Biochemist: The target is a cytoplasmic protein from Snodgrassella, possibly a single domain of it: MKYYFNYTNEQVYAFESAELAEKWVEENPDLNISLRELTEDEKDRHLHPEKYLPDAEKLALKRSGTFNLSRCQFLTMTELDLGKDKDALMAVVTENYQGKTLVKLRNYIRESQVFSLDNDELWQFLTVTLNVEPDKLFSMWEEAKSNY

The starting minibinder is: MEEEYENVEGAVATVTSDDGVEYVLPRFRVRVRRSDSGYYYAIEVYEDGELLLIIYVKRRDLERVLRELLRELPRR

Folding the sequences together gives this model.
């Protein structure tokens, strides 16, 4: 694969060869594609962004890349792995949150059919309020997706 | 599980799977998936079963770039 930067839309384009890249641009003049091959450093940053991200950004990438759970999977996980059924979860939410955050988190847990680790209120609830270590939480999420 | 979509100009079908979404056009097949790193989405363009190119985009740009691509792909 050869990797290119397209100046027109600022996106990375990949082709199997430089010849194919040239052919694509020549055959599609109306697309206004302007390609520059990535340097080796730029290519490494593209292929391995985790090497170049601060720890907080690596965590954000992993959170956003983690699949979602259904409501049944999530509630089963919290009951089996944390010992908290839905009522126990809501008691913890009510005890530890107020205002807009309380309303958001309460309604999310109560009503959502899809649960995401990319939800900031849910993440804070699980990792800070319930004190679940992030790596353990990712493992619990994977187990719930596969088995619940 | 599959959602019904209105036809995009020139599109024949849309197929959704766990691995991503595929747009079927008369001459092209456009597959959208997460990149291996998970940092990007990969828009893969095939013609006659052969990969022509991959466009890597972030989540925020995916809908715009994909829509422009599907609109701009040659009908020739």
């Amino acid at each position: 694969m050869k990797y290119y930067f397209n100046y027109t839309n600022e996106q990375v384009y990949a082709f199997e060869s430089a010849e194919l890249a040239e052919k694509w641009v020549e055959e599609n003049p109306d697309l206004n594609i302007s390609l520059r091959e990535l340097t080796e450093d730029e290519k490494d940053r593209h292929l391995h962004p985790e090497k170049y991200l601060p720890d907080a950004e690596k965590l954000a990438l992993k959170r956003s890349g983690t699949f979602n759970l259904s409501r049944c999977q999530f509630l089963t996980m919290t009951e089996l792995d944390l010992g908290k059924d839905k009522d126990a979860l809501m008691a913890v939410v009510t005890e530890n949150y107020q205002g807009k955050t309380l309303v958001k988190l309460r309604n999310y847990i109560r009503e959502s059919q899809v649960f995401s680790l990319d939800n900031d209120e849910l993440w804070q609830f699980l990792t800070v309020t319930l004190n679940v270590e992030p790596d353990k939480l990712f493992s619990m999420w994977e187990e719930a997706k596969s088995n619940y | 599980m599959e959602e019904e979509y209105e036809n995009v100009e020139g599109a024949v079908a849309t197929v959704t799977s766990d691995d991503g979404v595929e747009y079927v056009l008369p001459r092209f097949r456009v597959r959208v998936r997460r990149s291996d790193s998970g940092y990007y989405y990969a828009i893969e363009v095939y013609e006659d079963g052969e990969l022509l190119l991959i466009i890597y985009v972030k989540r925020r740009d995916l809908e715009r770039v994909l829509r422009e691509l599907l609109r701009e792909l040659p009908r020739r």

Structural biologist: All structures and binding effects here are model predictions, so experiments might show something different.

Biochemist: What do the binder replacements Asp19Asn, Lys58Arg and Glu72Asn do?

Structural biologist: Asp19 has no steady partner, Lys58 grazes target Gln11, and helical Glu72 rests against target Leu31. Predicted binding is improved, making this variant the incumbent. The pose shifts, Asn72 keeps Leu31, and neither Asn19 nor Arg58 holds a contact, so the cause is unclear.

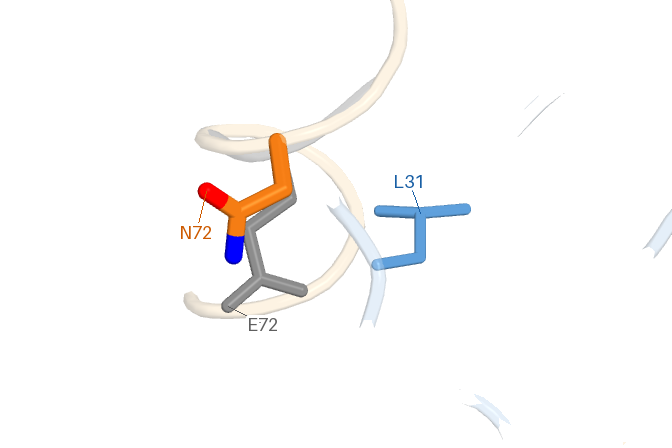
Glu72Asn beside target Leu31, with the old side chain gray, the new one orange and target residues blue. Only one of the repeated predictions is pictured each time, with dashes for its possible hydrogen bonds; the text follows the consensus of the predictions, so the two can differ.

Biochemist: How about Tyr39Asn, Arg58Asn and Arg59Asp?

Structural biologist: Tyr39, in a loop, lies against target Pro49 and Leu61, while neither arginine has a lasting contact. The predicted loss is large, with no reliable placement of the binder. Small, polar asparagine may cover that nonpolar patch poorly, though removing positive charge could also matter.

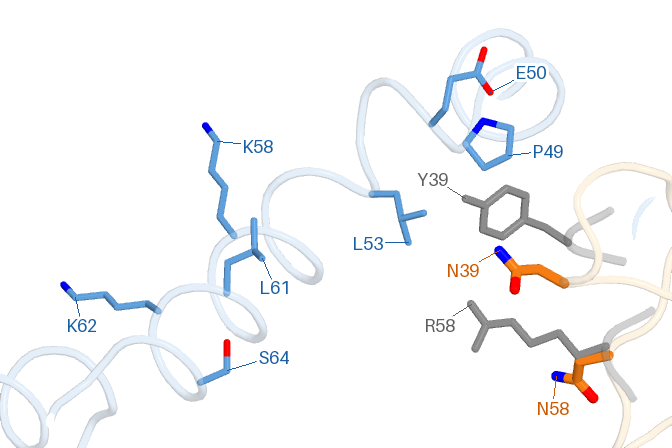
Tyr39Asn and Arg58Asn near target Pro49, Leu61 and Ser64.

Biochemist: And Ile55Phe, Arg64Tyr and Pro74Arg?

Structural biologist: Ile55, on the binder's fifth strand, meets target Tyr13. Arg64 and Pro74 only brush target Gln11 and Asn28, respectively. The variant underperforms badly in silico and has no trustworthy pose. Phenylalanine might crowd Tyr13, but the effects are inseparable.

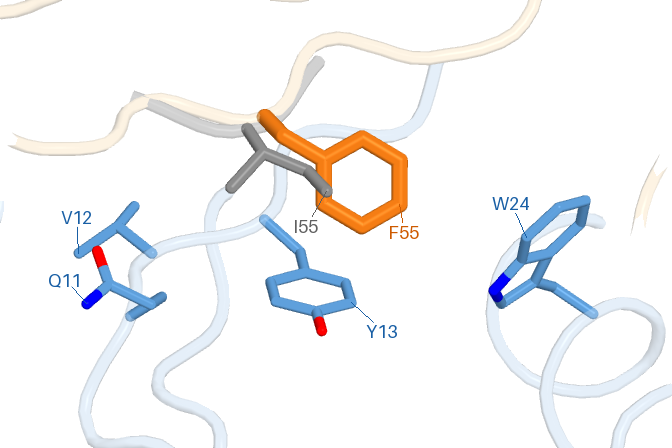
Ile55Phe with target Val12, Tyr13 and Trp24.

Biochemist: What about Glu6Arg, Tyr41Leu and Tyr56Leu?

Structural biologist: Glu6 and Tyr41 lack steady contacts. Tyr56 pairs its backbone with target Val12 and sits against Val12 and His46. The modelled interaction gets much weaker, and the pose becomes uncertain. Leucine can make the same backbone bond, so I suspect the missing ring at 56.

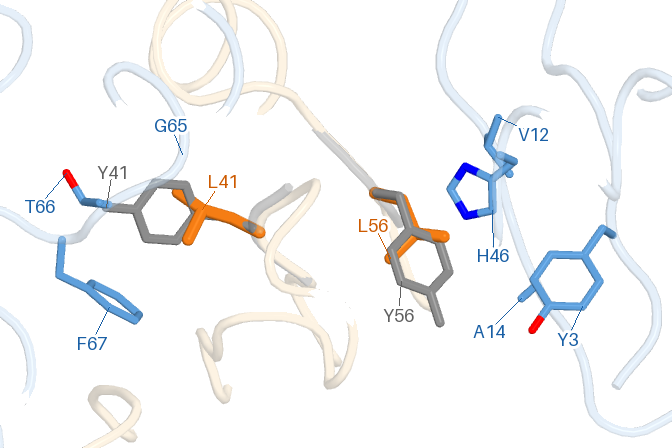
Tyr56Leu and Tyr41Leu, overlaid on the earlier pose, with target Val12, His46 and Phe67.

Biochemist: What does Asn19Asp do alone?

Structural biologist: Asn19, on the second strand, has no regular target partner. Restoring aspartate gives a predicted loss. It finds no partner either, so contacts offer no explanation, though negative charge may be unwelcome here.

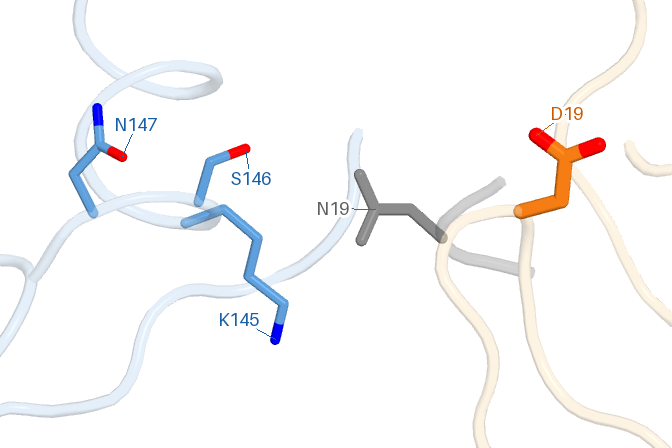
Asn19Asp near target Lys145, Ser146 and Asn147.

Biochemist: How do Tyr39Met, Ile55Leu and Arg59Ser fare?

Structural biologist: Tyr39 covers target Pro49 and Leu61, Ile55 meets target Tyr13, and Arg59 is unengaged. Predicted binding is sharply reduced, without a dependable pose. Hydrophobicity alone may not suffice: methionine lacks the flat ring, and leucine lacks the beta branching that suits strands. Neither is tested separately.

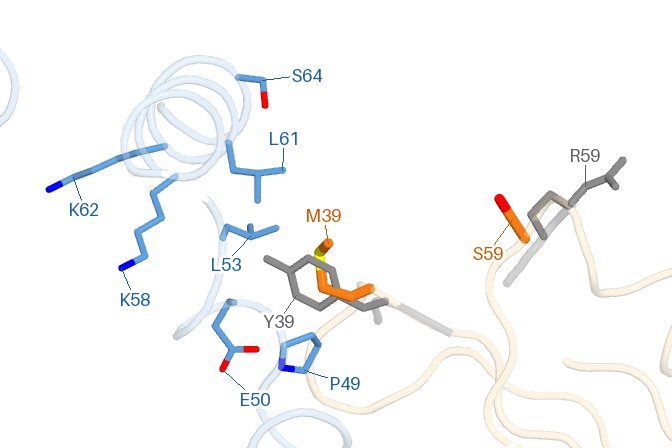
Tyr39Met and Arg59Ser near target Pro49, Leu61 and Ser64.

Biochemist: And Tyr5Phe, Val21Ile and Tyr41Phe?

Structural biologist: None of the original residues touches the target consistently. Predicted binding is essentially unchanged, so the incumbent stays. Ile21 reaches target Phe67, Phe41 lies along the target's Gly65–Phe67 loop, and binder Arg34 and Arg59 hydrogen-bond to that loop's backbone. Extra contacts need not bring a predicted gain.

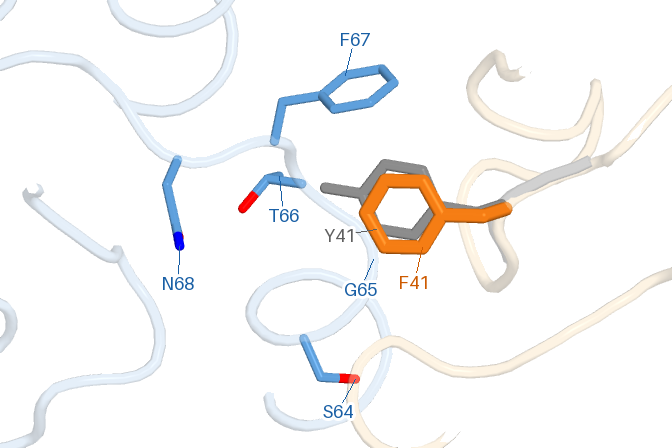
Tyr41Phe with target Gly65, Thr66 and Phe67.

Biochemist: What about Arg59Asn by itself?

Structural biologist: Arg59, at the start of the helix, has no persistent contact. The variant performs about the same in silico and is not kept. Asn59 makes a backbone hydrogen bond with target Ser64 and also bonds to target Asn68. Arginine's charge appears dispensable.

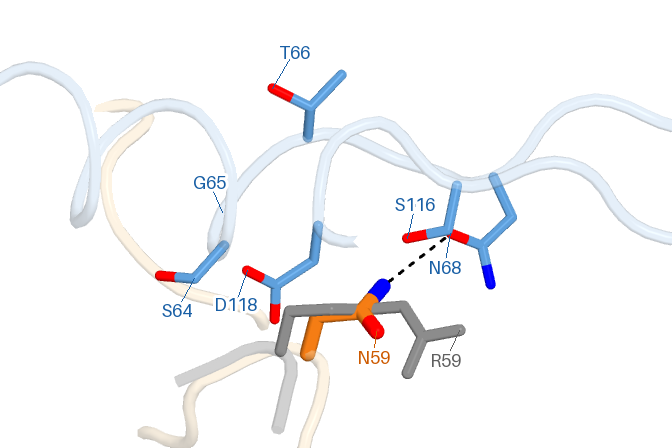
Arg59Asn with target Ser64 and Asn68.

Biochemist: And Leu53Val?

Structural biologist: Leu53, on the fifth strand, nestles against target Tyr13, Phe15 and Trp24. This variant outperforms the incumbent in silico and takes its place. Valine keeps the same aromatic partners. Being compact and beta-branched, it may fit them better or steady the strand that pairs with the target.

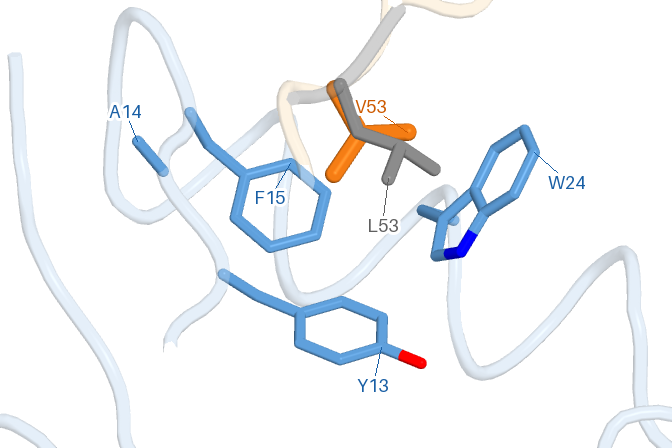
Leu53Val with target Tyr13, Phe15 and Trp24.

Biochemist: What happens with Glu3Ile, Tyr39Lys and Leu51Phe?

Structural biologist: Glu3 is unengaged, Tyr39 spans target Pro49, Lys58 and Leu61, and Leu51 skims target Glu16. A large predicted loss follows. The pose shifts, and Lys39 retains only Pro49. Phe51 meets target Met1 and Glu16, and the helix adds contacts, but binder Val45 leaves target Trp24, and Arg58 and Arg59 lose their packing. Every variant so far lacking Tyr39 fares badly, which implicates the ring without isolating it.

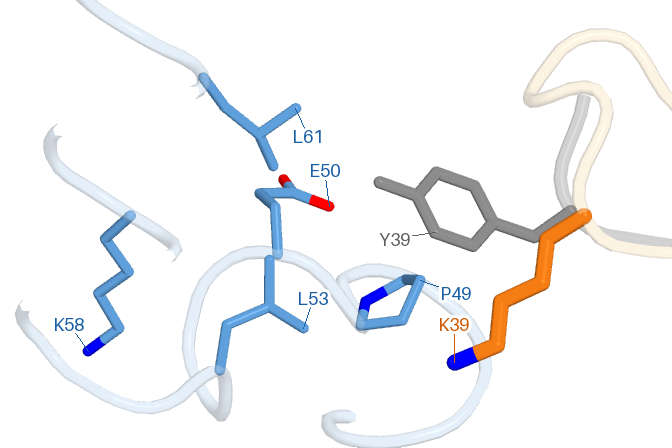
Tyr39Lys with target Pro49, Lys58 and Leu61.

Biochemist: What does Arg34Gln do?

Structural biologist: Arg34, on the third strand, rests on target Gly65 and Thr66, near the like charge of target Lys62. The modelled interaction holds roughly level, leaving the incumbent in place. Gln34 only grazes Gly65, and binder Arg59 leaves target Ser64. Reduced repulsion may offset the lost packing.

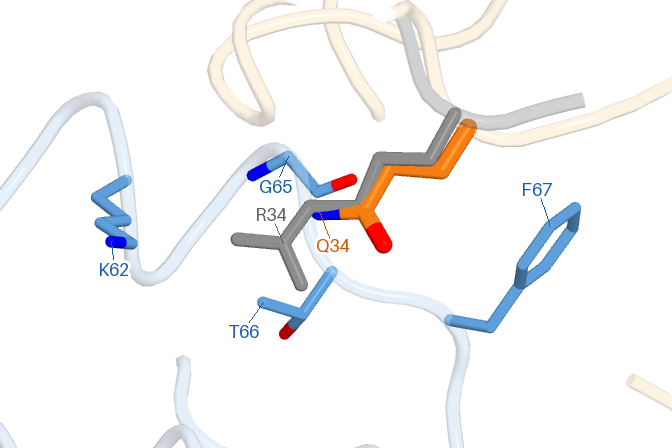
Arg34Gln with target Lys62, Gly65 and Thr66.

Biochemist: And Asn19Ile?

Structural biologist: In the present incumbent, Asn19 touches and hydrogen-bonds to target Ser146. Predicted binding is about the same, and asparagine stays. Ile19 has no steady contact, so the bond seems expendable. Avoiding aspartate's charge may matter more than having asparagine.

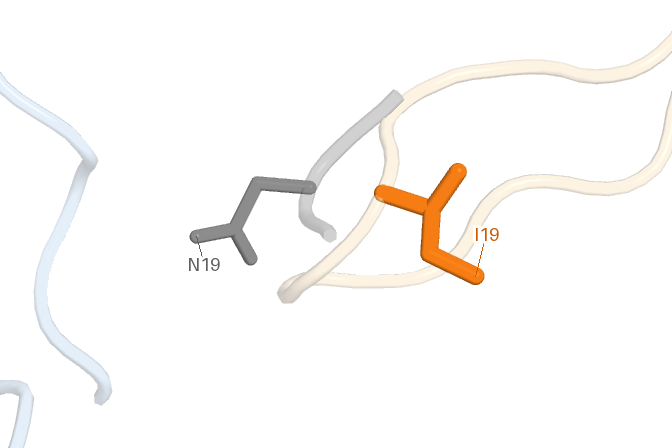
Asn19Ile, with the old binder overlaid on the new pose and no target residue close enough to draw.

Biochemist: How about Glu2Tyr, Tyr41Ser and Arg59Ser?

Structural biologist: Glu2 has no stable partner. Tyr41, on the fourth strand, now lies on the target's Gly65–Phe67 loop and hydrogen-bonds to its backbone. Arg59 contacts target Ser64, Thr66 and Asn68. The modelled interaction gets weaker. Ser41 loses the loop, while Ser59 keeps only a bond to the Ser64 backbone. Serine may be too small at 41.

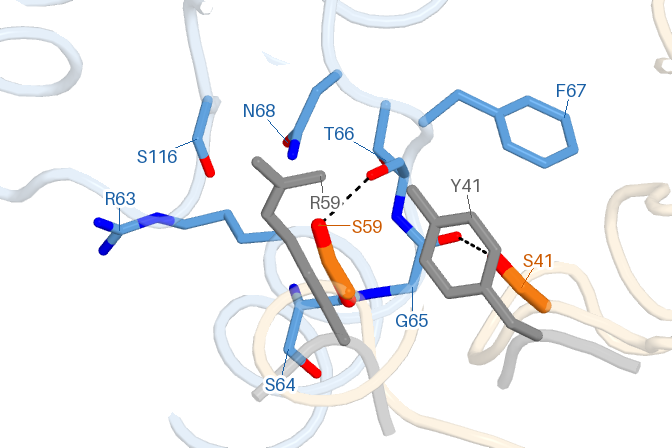
Arg59Ser and Tyr41Ser with target Ser64, Gly65 and Phe67.

Biochemist: What about Tyr41Leu, Arg59Gly and Pro74Lys?

Structural biologist: Tyr41 and Arg59 hold those same loop contacts, and Pro74 brushes target Asn28. The result is a predicted gain and a new incumbent. Leu41 covers target Gly65, Thr66 and Phe67, Gly59 bonds backbone to backbone with target Ser64, and Lys74 has no steady partner. Binder Val21, Tyr39 and Tyr56 gain target Phe67, Lys62 and Tyr3, respectively, while binder Leu73 leaves target Trp24.

Nonpolar bulk at 41 and glycine's small size may let the loop settle closer, though credit cannot be divided. Leucine's tolerance here suggests that its earlier poor showing came from Tyr56Leu or Glu6Arg.

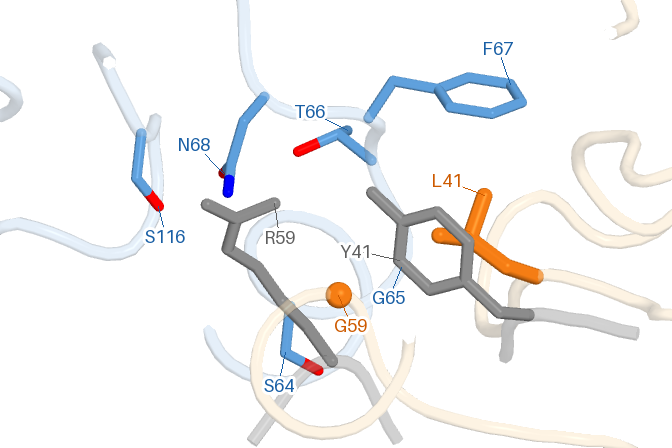
Tyr41Leu and Arg59Gly with target Ser64, Gly65, Thr66 and Phe67.

Biochemist: And Val32Leu, Leu51Val and Ile55Pro?

Structural biologist: Val32 touches target Phe67, Leu51 skims target Glu16 and Leu20, and Ile55 meets target Tyr13. Predicted binding falls steeply, and no convincing pose emerges. Proline is the likeliest cause, since it lacks a backbone NH and could distort the strand between Ile54 and Tyr56, which both pair with the target.

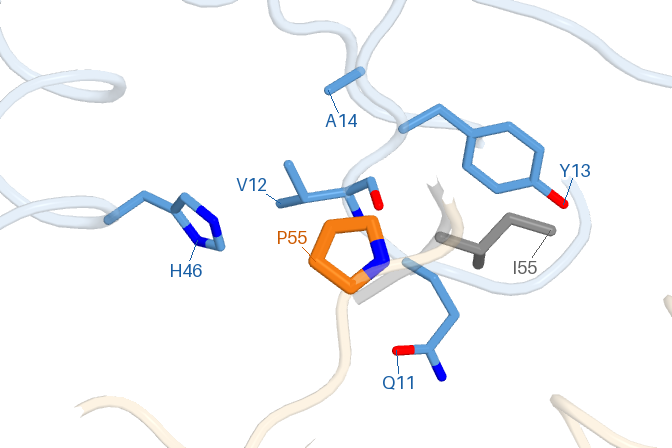
Ile55Pro, overlaid on the earlier pose, with target Val12, Tyr13 and Ala14.

Biochemist: What does Val57Tyr do?

Structural biologist: Val57 ends the fifth strand, against target Gln11. The variant underperforms in silico. Tyr57 hardly reaches Gln11, and binder Asn19 and Arg34 lose their hydrogen bonds to target Ser146 and Gly65, despite new contacts near the binder's C-terminus. The larger ring may disturb how the binder sits.

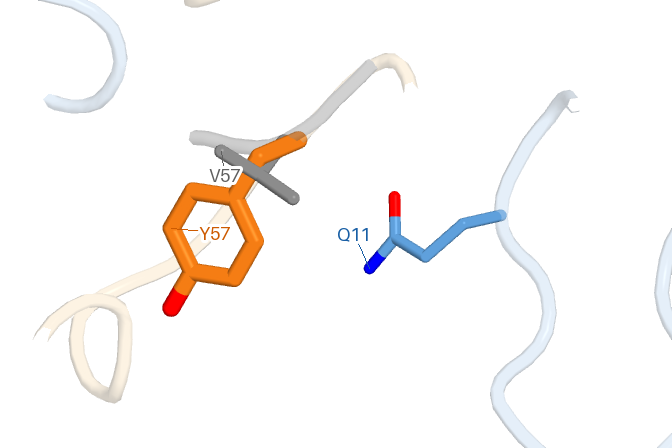
Val57Tyr beside target Gln11.

Biochemist: Which design comes out best overall?

Structural biologist: The one carrying Asp19Asn, Tyr41Leu, Leu53Val, Lys58Arg, Arg59Gly, Glu72Asn and Pro74Lys. It far outperforms the start in silico, with a confidently predicted interface.

Its sequence is: MEEEYENVEGAVATVTSDNGVEYVLPRFRVRVRRSDSGYYLAIEVYEDGELLVIIYVRGRDLERVLRELLRNLKRR

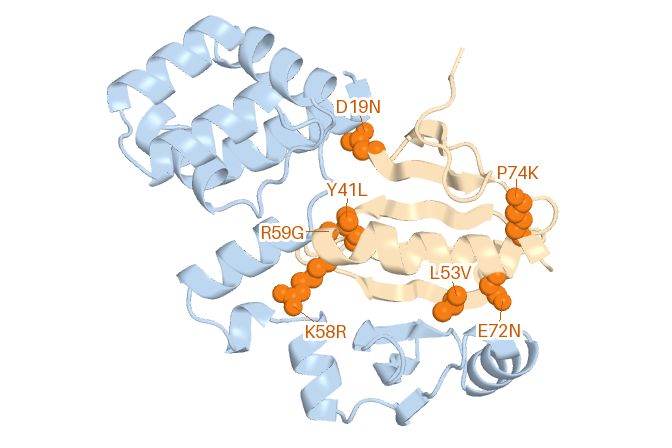
The final complex, with the target pale blue, the binder pale orange and side chains differing from the start as orange spheres.

Biochemist: So what does this target want from a binder?

Structural biologist: The predictions favor a binder strand whose Ile54 and Tyr56 pair through their backbones with target Ala14 and Val12. Along it, they favor beta-branched hydrophobic residues: valine at 53 against the target's aromatic cluster, isoleucine at 55 against Tyr13, and valine at 57 against Gln11.

Tyrosines seem to suit binder position 39, over target Pro49 and Leu61, and position 56, beside target His46. The target's Ser64–Phe67 loop appears to prefer nonpolar bulk at 41, and accepts glycine at 59. The binder's helix adds Leu69 against target Trp24, Asn72 against Leu31, and salt bridges from Arg75 and Arg76 to Asp30 and Glu27, though none of these is tested alone.

The predictions disfavor aspartate at 19 and tyrosine at 57. On less direct evidence, from combined replacements, they also argue against serine at 41, replacing Ile55, and giving up either ring at 39 or 56.